Student: My target is a HIT domain-containing protein from candidate phyla bacteria: MAETIFSKIIKREIPSTIRFEDEDFIVINDIYPKAPVHVLIIPKKAYESLEAVDLNDDIFYAKLLKKARQVAKELGISDNYKIFMNIGKDVQDIQHLHLHLMGGWKNKEQKSLFSE

My starting nanobody, numbered sequentially along the chain, is: QVQLVESGGGSVQAGGSLRLSCAASGYTLSGYYVAWFRQAPGKGDERVAVILVRQGATNYADSVKGRFTISQDNAKNTVYLQMNSLKPEDTALYYCASFKIKGGKIGPKNWGQGTQVTVSS

Structure prediction before any mutation:
């Protein structure tokens, strides 16, 4: 897999606001946030997309979803948050698997304004 | 018309300090990366510091860590490079560039003209 901007961020070649990092994941602010809290959860093992992950790698899938839940708690947004991935070359801007996590809206009205 | 203008260069004795400014006009630096580069005679360019404007994330070259500090004043649309404990090896033309990352790719840079820093022993 070719080096991506996320590979450079993991190597500290491009600065980012790192919220959390462990052996398996780095969690950074989105540069162009679409919510009051908008972070990217990025596995340090580089996959182009979810489709590149071995379907039988149960541990990876479990770790990723558990990490998202832990990050939402660490960021204080456990009551209301959204997670999603973009999958495929016509949908992903960066061919490096990452999970979006968004939250922190004060109410439904504020959330509507961010969706615009 | 977008423009970056450096200022604050000059001559200083070893051990001294200088503060460089990189001021943008015609656009707002918020959401841009701003990097300081230097070029000494007979050497290639070295990126010495970079900041993600507004969010404040920074990175430094090993050669300047602990001595140089990049910072921002968003109200003035300006990025600074504080240079302390200057050495003769820091003598170079210093210039800044701004860029965005779009679609995971580094976009075109806006360059300044440069400001000379000379450190005498």
């Amino acid at each position: 897999m070719a080096e991506t901007i996320f590979s450079k961020i993991i190597k500290r070649e491009i600065p980012s606001t790192i919220r959390f990092e462990d052996e398996d994941f780095i969690v950074i602010n989105d540069i162009y946030p679409k919510a009051p809290v908008h972070v990217l959860i990025i596995p340090k093992k580089a996959y182009e997309s979810l489709e590149a992950v071995d379907l039988n790698d149960d541990i990876f899938y479990a770790k990723l979803l558990k990490k998202a839940r832990q990050v939402a708690k660490e960021l204080g947004i456990s009551d209301n948050y959204k997670i999603f991935m973009n999958i495929g070359k016509d949908v992903q801007d960066i061919q490096h698997l990452h999970l979006h996590l968004m939250g922190g809206w004060k109410n439904k009205e504020q959330k509507s304004l961010f969706s615009e | 018309q977008v423009q970056l203008v450096e200022s604050g260069g000059g001559s200083v004795q070893a051990g001294g300090s200088l503060r460089l400014s990189c001021a943008a006009s015609g656009y707002t630096l918020s959401g841009y990366y701003v990097a300081w580069f230097r070029q000494a005679p007979g050497k290639g360019d070295e990126r010495v510091a970079v900041i993600l404007v507004r969010q404040g994330a920074t990175n430094y070259a090993d050669s300047v860590k602990g001595r140089f500090t990049i910072s921002q004043d968003n109200a003035k649309n300006t990025v600074y490079l504080q240079m302390n404990s200057l050495k003769p090896e820091d003598t170079a033309l210093y210039y800044c560039a701004s860029f965005k990352i779009k679609g995971g790719k580094i976009g075109p840079k806006n360059w300044g003209q440069g400001t000379q820093v000379t450190v005498s022993s």

How does it sit?

Tutor: The binder surrounds target Pro15 with Tyr33 in CDR1, and Val50, Ala57 and Asn59 in CDR2. Tyr33, Arg47, Gln55 and Asn59 hydrogen-bond to the target backbone, while Ile101 in CDR3 rests on target Ile5. All structures and binding outcomes here are computed, not measured.

Student: Would ordering p.Val50Leu/p.Ile101Val give me a better binder?

Tutor: No, a worse one is predicted. Position 50 still meets target Pro15, and 101 keeps target Ile5 and its backbone hydrogen bond to target Tyr32. These unchanged contacts don't explain the loss.

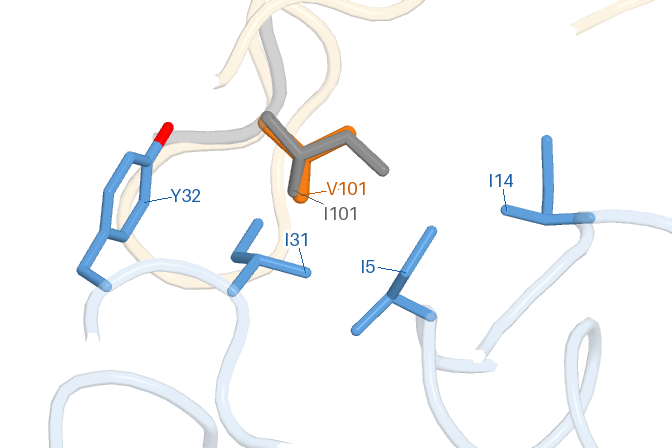
Substitution p.Ile101Val near target Ile5, Ile14, Ile31 and Tyr32, with the old side chain gray, the new orange and the target blue. In every panel, a dashed line is a polar contact in that particular model; the description keeps to bonds found in a majority of the models.

Student: Frankly, is p.Lys100Val/p.Gly103His bad news for binding?

Tutor: No, the prediction is neutral. In CDR3, Val100 grazes target Tyr32 as lysine does. Gly103 only brushes target Asp93 and Ile94, whereas histidine hydrogen-bonds to Asp93, without net benefit. The parent sequence stays.

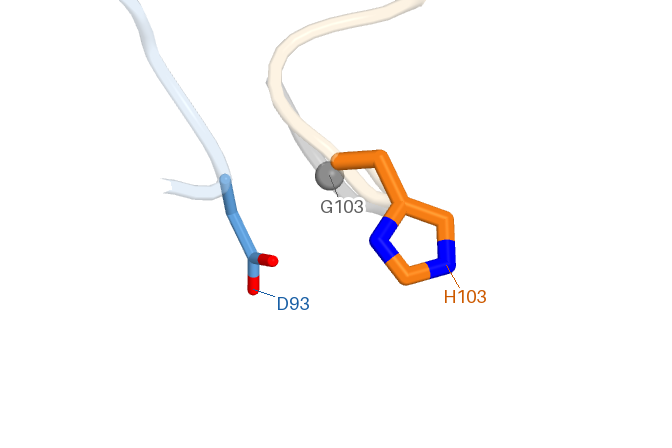
Substitution p.Gly103His beside target Asp93.

Student: Can I order p.Val50Leu/p.Ala57Asn without losing binding?

Tutor: No, predicted binding drops sharply, with no reliable pose. Val50 and Ala57 both lie against target Pro15, so larger side chains may crowd it.

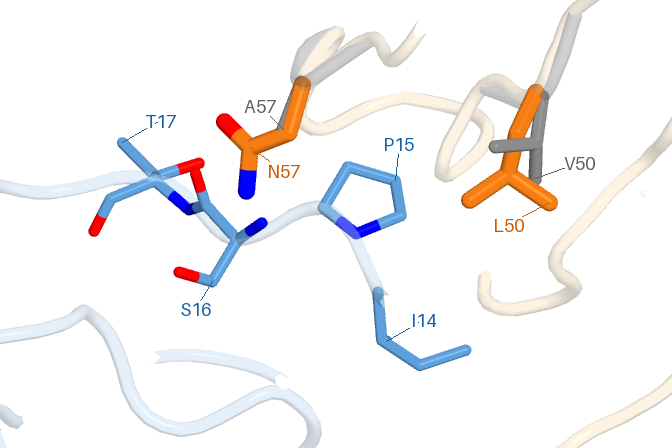
Substitutions p.Ala57Asn/p.Val50Leu overlaid on the parent pose, near target Ile14 to Thr17.

Student: Would p.Tyr33Trp/p.Asn59Gln give me a better binder?

Tutor: No, a far worse one is predicted, with its placement uncertain. Tyr33 contacts target Ile14, Pro15 and Ile31 and hydrogen-bonds to the Pro15 backbone; Asn59 bonds to the target Arg12 backbone. Longer or bulkier replacements may misalign those bonds.

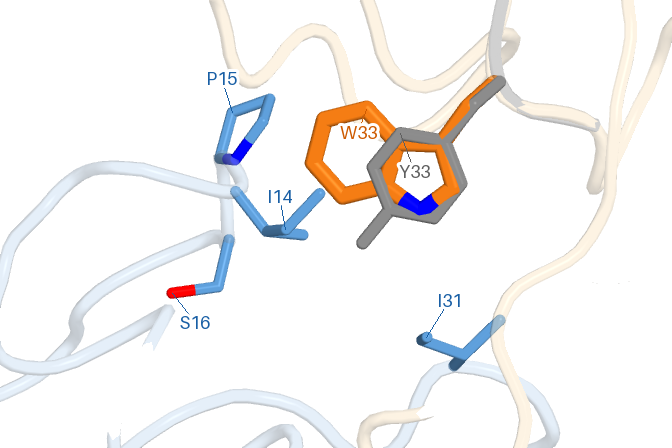
Substitution p.Tyr33Trp overlaid on the parent pose, near target Ile14, Pro15, Ser16 and Ile31.

Student: Is p.Gly103Glu/p.Gly104Ser bad news?

Tutor: Yes, predicted binding suffers badly, and no dependable pose emerges. Both glycines skim target Ile94. Glutamate could repel nearby target Asp93, or serine could restrict the loop.

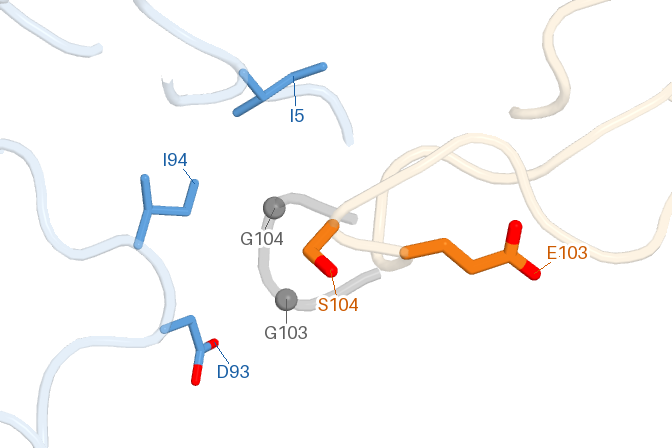
Substitutions p.Gly104Ser/p.Gly103Glu overlaid on the parent pose, near target Ile5, Asp93 and Ile94.

Student: Can I safely order p.Tyr33Trp/p.Asn59Val?

Tutor: No, expect a steep drop, again without a trustworthy pose. Valine cannot make Asn59's side-chain hydrogen bond, and tryptophan lacks Tyr33's hydroxyl. Tryptophan is the shared suspect, though never tested alone.

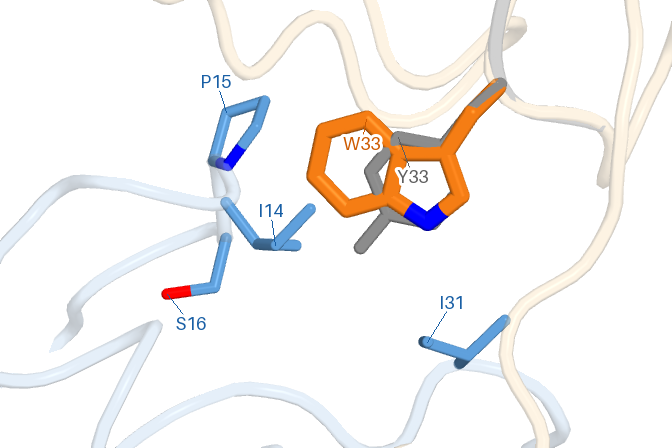
Substitution p.Tyr33Trp overlaid on the parent pose, beside target Ile14, Pro15, Ser16 and Ile31.

Student: Would p.Gly31Val/p.Tyr33Thr bind better?

Tutor: No, far worse in the prediction, which cannot place it confidently. Threonine probably falls short of target Pro15, while valine adds bulk where the binder's Gly31 skims target Ile31 and Tyr32.

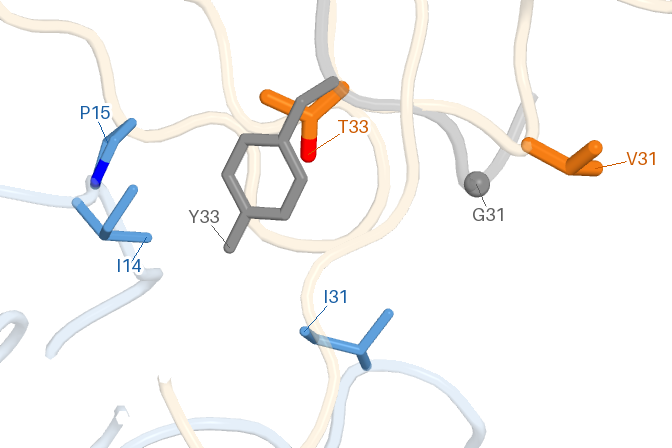
Substitutions p.Tyr33Thr/p.Gly31Val overlaid on the parent pose, near target Ile14, Pro15 and Ile31.

Student: Does p.Leu52Tyr/p.Ile106Phe hurt?

Tutor: Yes, predicted binding falls heavily, leaving no convincing pose. Leu52 in CDR2 leans on target Ile31, and Ile106 in CDR3 brushes target Lys8 and Ile14. Aromatic rings may not fit there.

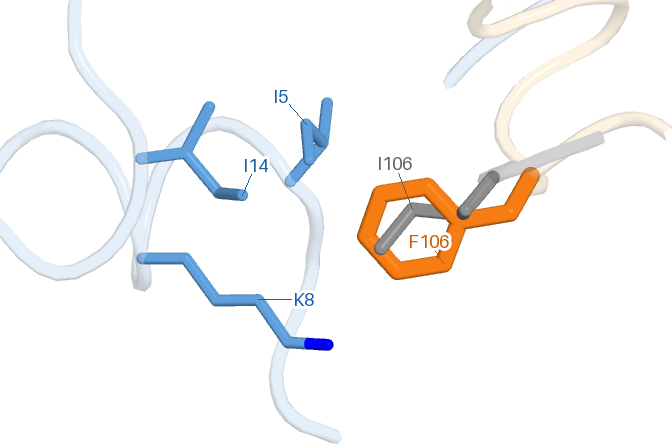
Substitution p.Ile106Phe overlaid on the parent pose, near target Ile5, Lys8 and Ile14.

Student: Can I order p.Ala57Pro/p.Ile106Leu without worrying?

Tutor: No, predicted binding drops. Proline keeps alanine's contacts with target Pro15 and Ser16, and Leu106 stays peripheral, near target Ile5 and Ile14. The contacts offer no clear cause.

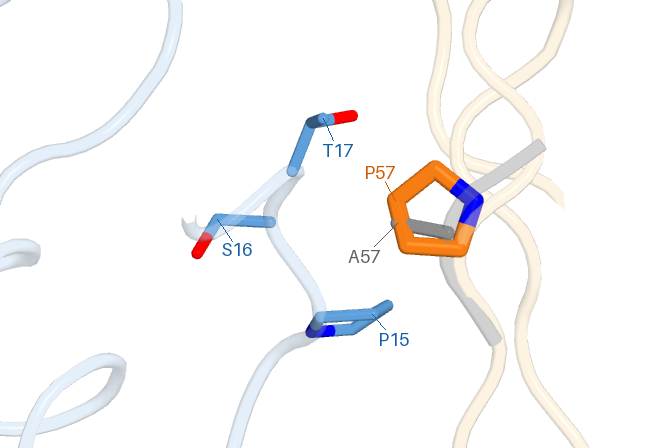
Substitution p.Ala57Pro beside target Pro15, Ser16 and Thr17.

Student: Would p.Asn59Glu/p.Gly103Arg give me a better binder?

Tutor: Yes, a better one is predicted, and it becomes the parent sequence. Glu59 trades the backbone hydrogen bond for packing against target Arg12, keeping Pro15. Arg103 settles against target Asp93, though Tyr33 loses target Ile31. Each new side chain faces an opposite charge, which plausibly helps, but this candidate cannot separate their contributions.

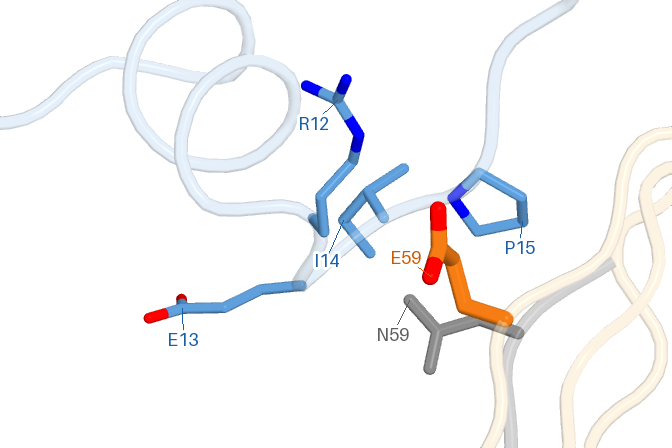
Substitution p.Asn59Glu beside target Arg12 to Pro15.

Student: Is p.Ile101Leu/p.Gly104Ala bad news for that new parent sequence?

Tutor: Yes, predicted binding suffers greatly, and the pose is unreliable. Leucine's different branching may fit target Ile5 poorly, or alanine may constrain the loop near target Ile94.

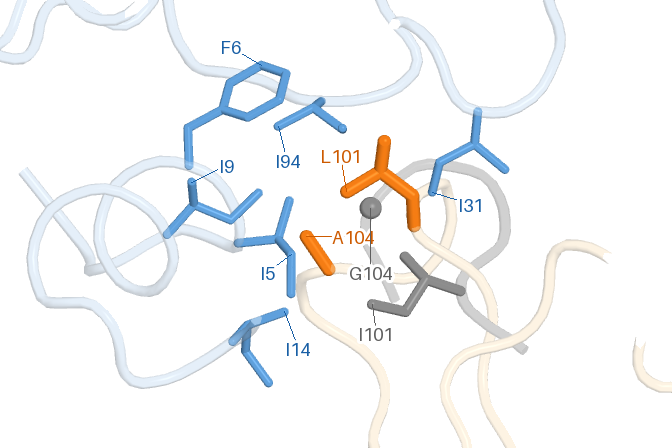
Substitutions p.Ile101Leu/p.Gly104Ala near target Ile5, Phe6, Ile9, Ile14, Ile31 and Ile94.

Student: Can I order p.Ala57Leu/p.Arg103Lys and keep my binding?

Tutor: No, a large loss is predicted, with no settled pose. Lysine keeps the positive charge that suits target Asp93, so I suspect leucine crowding target Pro15 and Ser16, though arginine's shape could also matter.

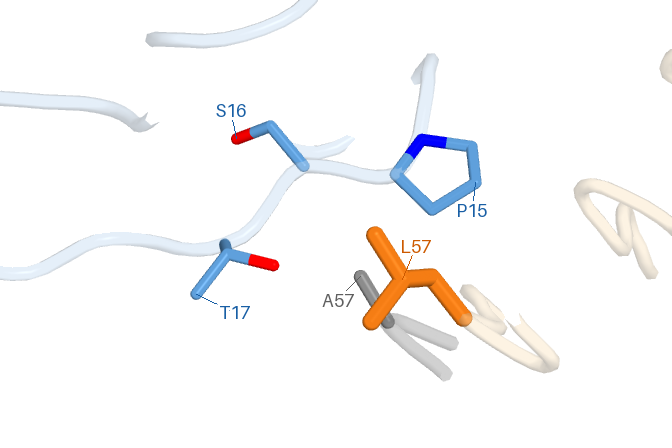
Substitution p.Ala57Leu near target Pro15, Ser16 and Thr17.

Student: Would p.Thr58His/p.Glu59Asp be an improvement?

Tutor: No, an equivalent binder is predicted, so the parent sequence stays. Position 58 grazes target Pro15 either way. The shorter Asp59 loosens contact with target Arg12 and Pro15 but keeps the charge. Binder Leu52 and Phe99 gain packing on target Ile31 and Ile14 respectively, perhaps compensating.

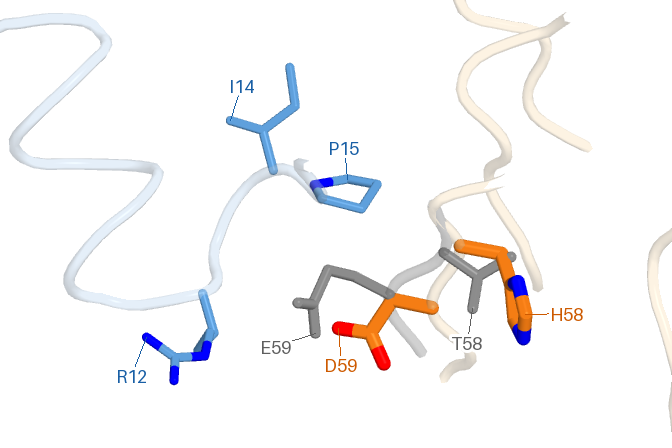
Substitutions p.Glu59Asp/p.Thr58His near target Arg12, Ile14 and Pro15.

Student: Is p.Arg103Asn/p.Gly104Ala bad news?

Tutor: Yes, predicted binding suffers severely. Ala104 sits closer against target Ile94 than glycine does, but Asn103 hardly reaches target Asp93. Losing the positive charge or glycine's flexibility may outweigh the added contact.

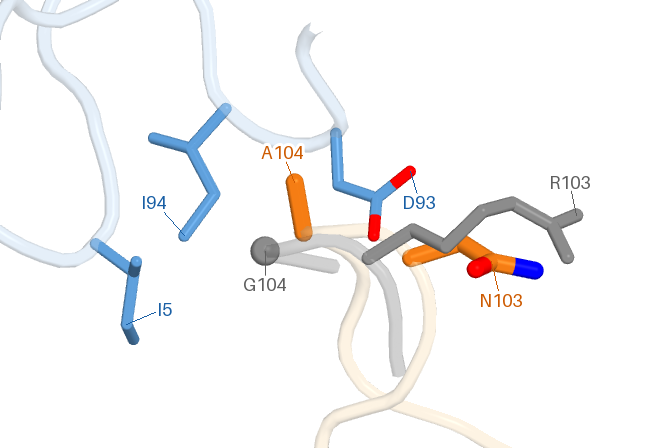
Substitutions p.Gly104Ala/p.Arg103Asn near target Ile5, Asp93 and Ile94.

Student: Is p.Tyr33Thr/p.Ile51Phe safe to order?

Tutor: No, expect much weaker binding, with no credible pose. Ile51 in CDR2 only skims target Pro15, so losing Tyr33's ring and hydrogen bond seems the likelier cause, although phenylalanine could distort CDR2.

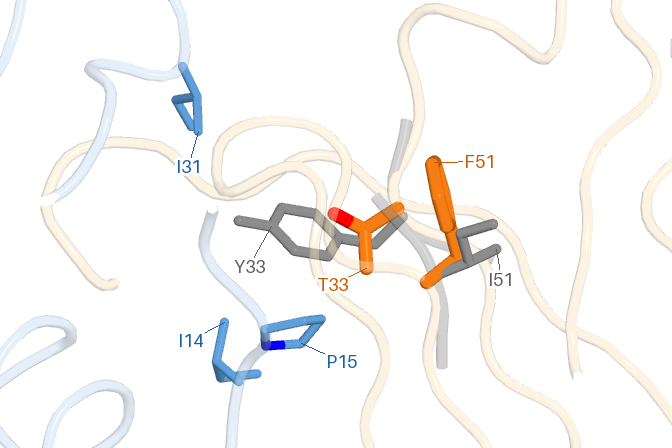
Substitutions p.Tyr33Thr/p.Ile51Phe overlaid on the parent pose, near target Ile14, Pro15 and Ile31.

Student: Would p.Leu52Asn/p.Gln55Asp give me a better binder?

Tutor: No, a far worse one is predicted. Position 52 stays marginal, but Asp55 loses glutamine's hydrogen bonds to target Thr17 and the Asp30 backbone, perhaps because it is shorter and a poor donor. The binder's Tyr33, Arg47 and Ile101 also lose their hydrogen bonds. New packing on target Ile14 and a bond from binder Arg54 to the target Ile31 backbone don't compensate.

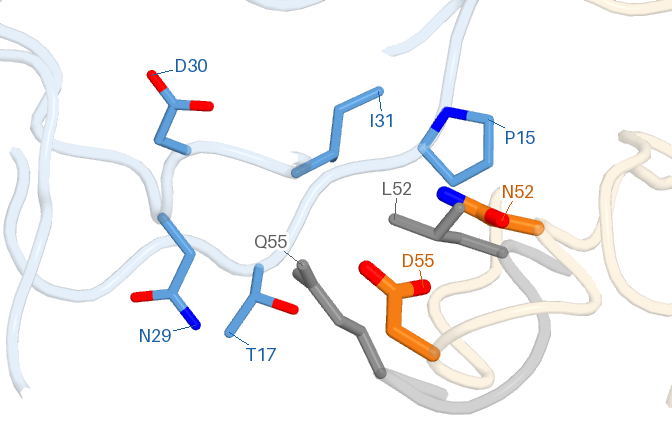
Substitutions p.Gln55Asp/p.Leu52Asn near target Pro15, Thr17, Asn29, Asp30 and Ile31.

Student: Does p.Gln55Ala/p.Glu59Tyr hurt binding?

Tutor: Yes, badly, according to the prediction. Tyr59 adds target Glu13 to its contacts but gives up the negative charge, and Ala55 loses glutamine's hydrogen bonds. The extra contact apparently cannot offset these losses.

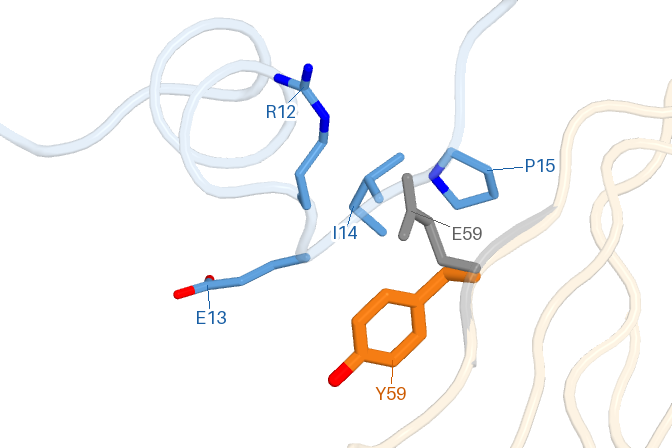
Substitution p.Glu59Tyr beside target Arg12 to Pro15.

Student: Can I order p.Arg54Glu/p.Lys100Arg without losing binding?

Tutor: Yes, predicted binding improves, making this the parent sequence. Arg100 hydrogen-bonds to target Tyr32, which lysine only grazes, plausibly thanks to arginine's longer reach. Position 54 in CDR2 has no lasting target contact either way, though its charge reversal could contribute.

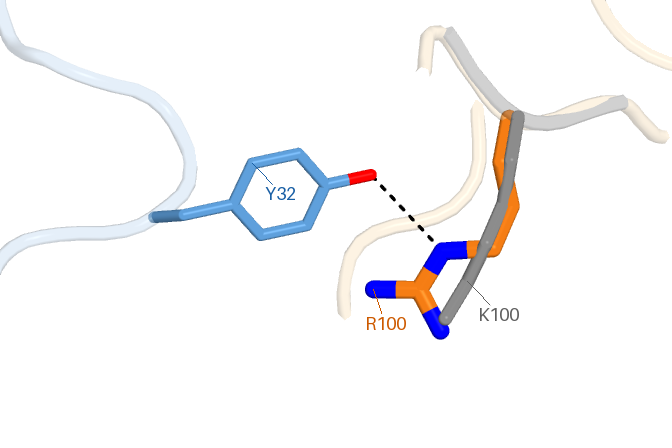
Substitution p.Lys100Arg beside target Tyr32.

Student: Which design is best overall?

Tutor: The one carrying p.Arg54Glu/p.Asn59Glu/p.Lys100Arg/p.Gly103Arg, predicted to bind far better than the start, with a confidently modelled interface: QVQLVESGGGSVQAGGSLRLSCAASGYTLSGYYVAWFRQAPGKGDERVAVILVEQGATEYADSVKGRFTISQDNAKNTVYLQMNSLKPEDTALYYCASFRIKRGKIGPKNWGQGTQVTVSS

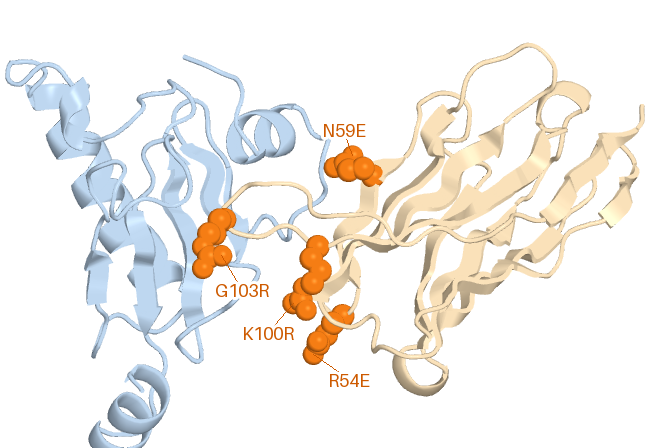
The final complex, with the target pale blue, the binder pale orange and side chains differing from the start as orange spheres.

Student: What does this target want from a binder?

Tutor: The predictions favor a snug fit around target Pro15, made by the binder's aromatic Tyr33 and compact Val50 and Ala57. They favor keeping the hydrogen bonds from Gln55 to target Thr17 and Asp30, and from framework Arg47 to the target Glu13 backbone, with hydrophobic Ile101 against target Ile5 and Ile31.

Around that core, they favor an acidic residue at 59 facing target Arg12, arginine at 103 facing target Asp93, and arginine at 100 reaching target Tyr32. They disfavor replacing Tyr33, enlarging 50 or 57, shortening 55, or giving Gly104 a side chain. Since every substitution comes paired with another, these single-position preferences remain inferences.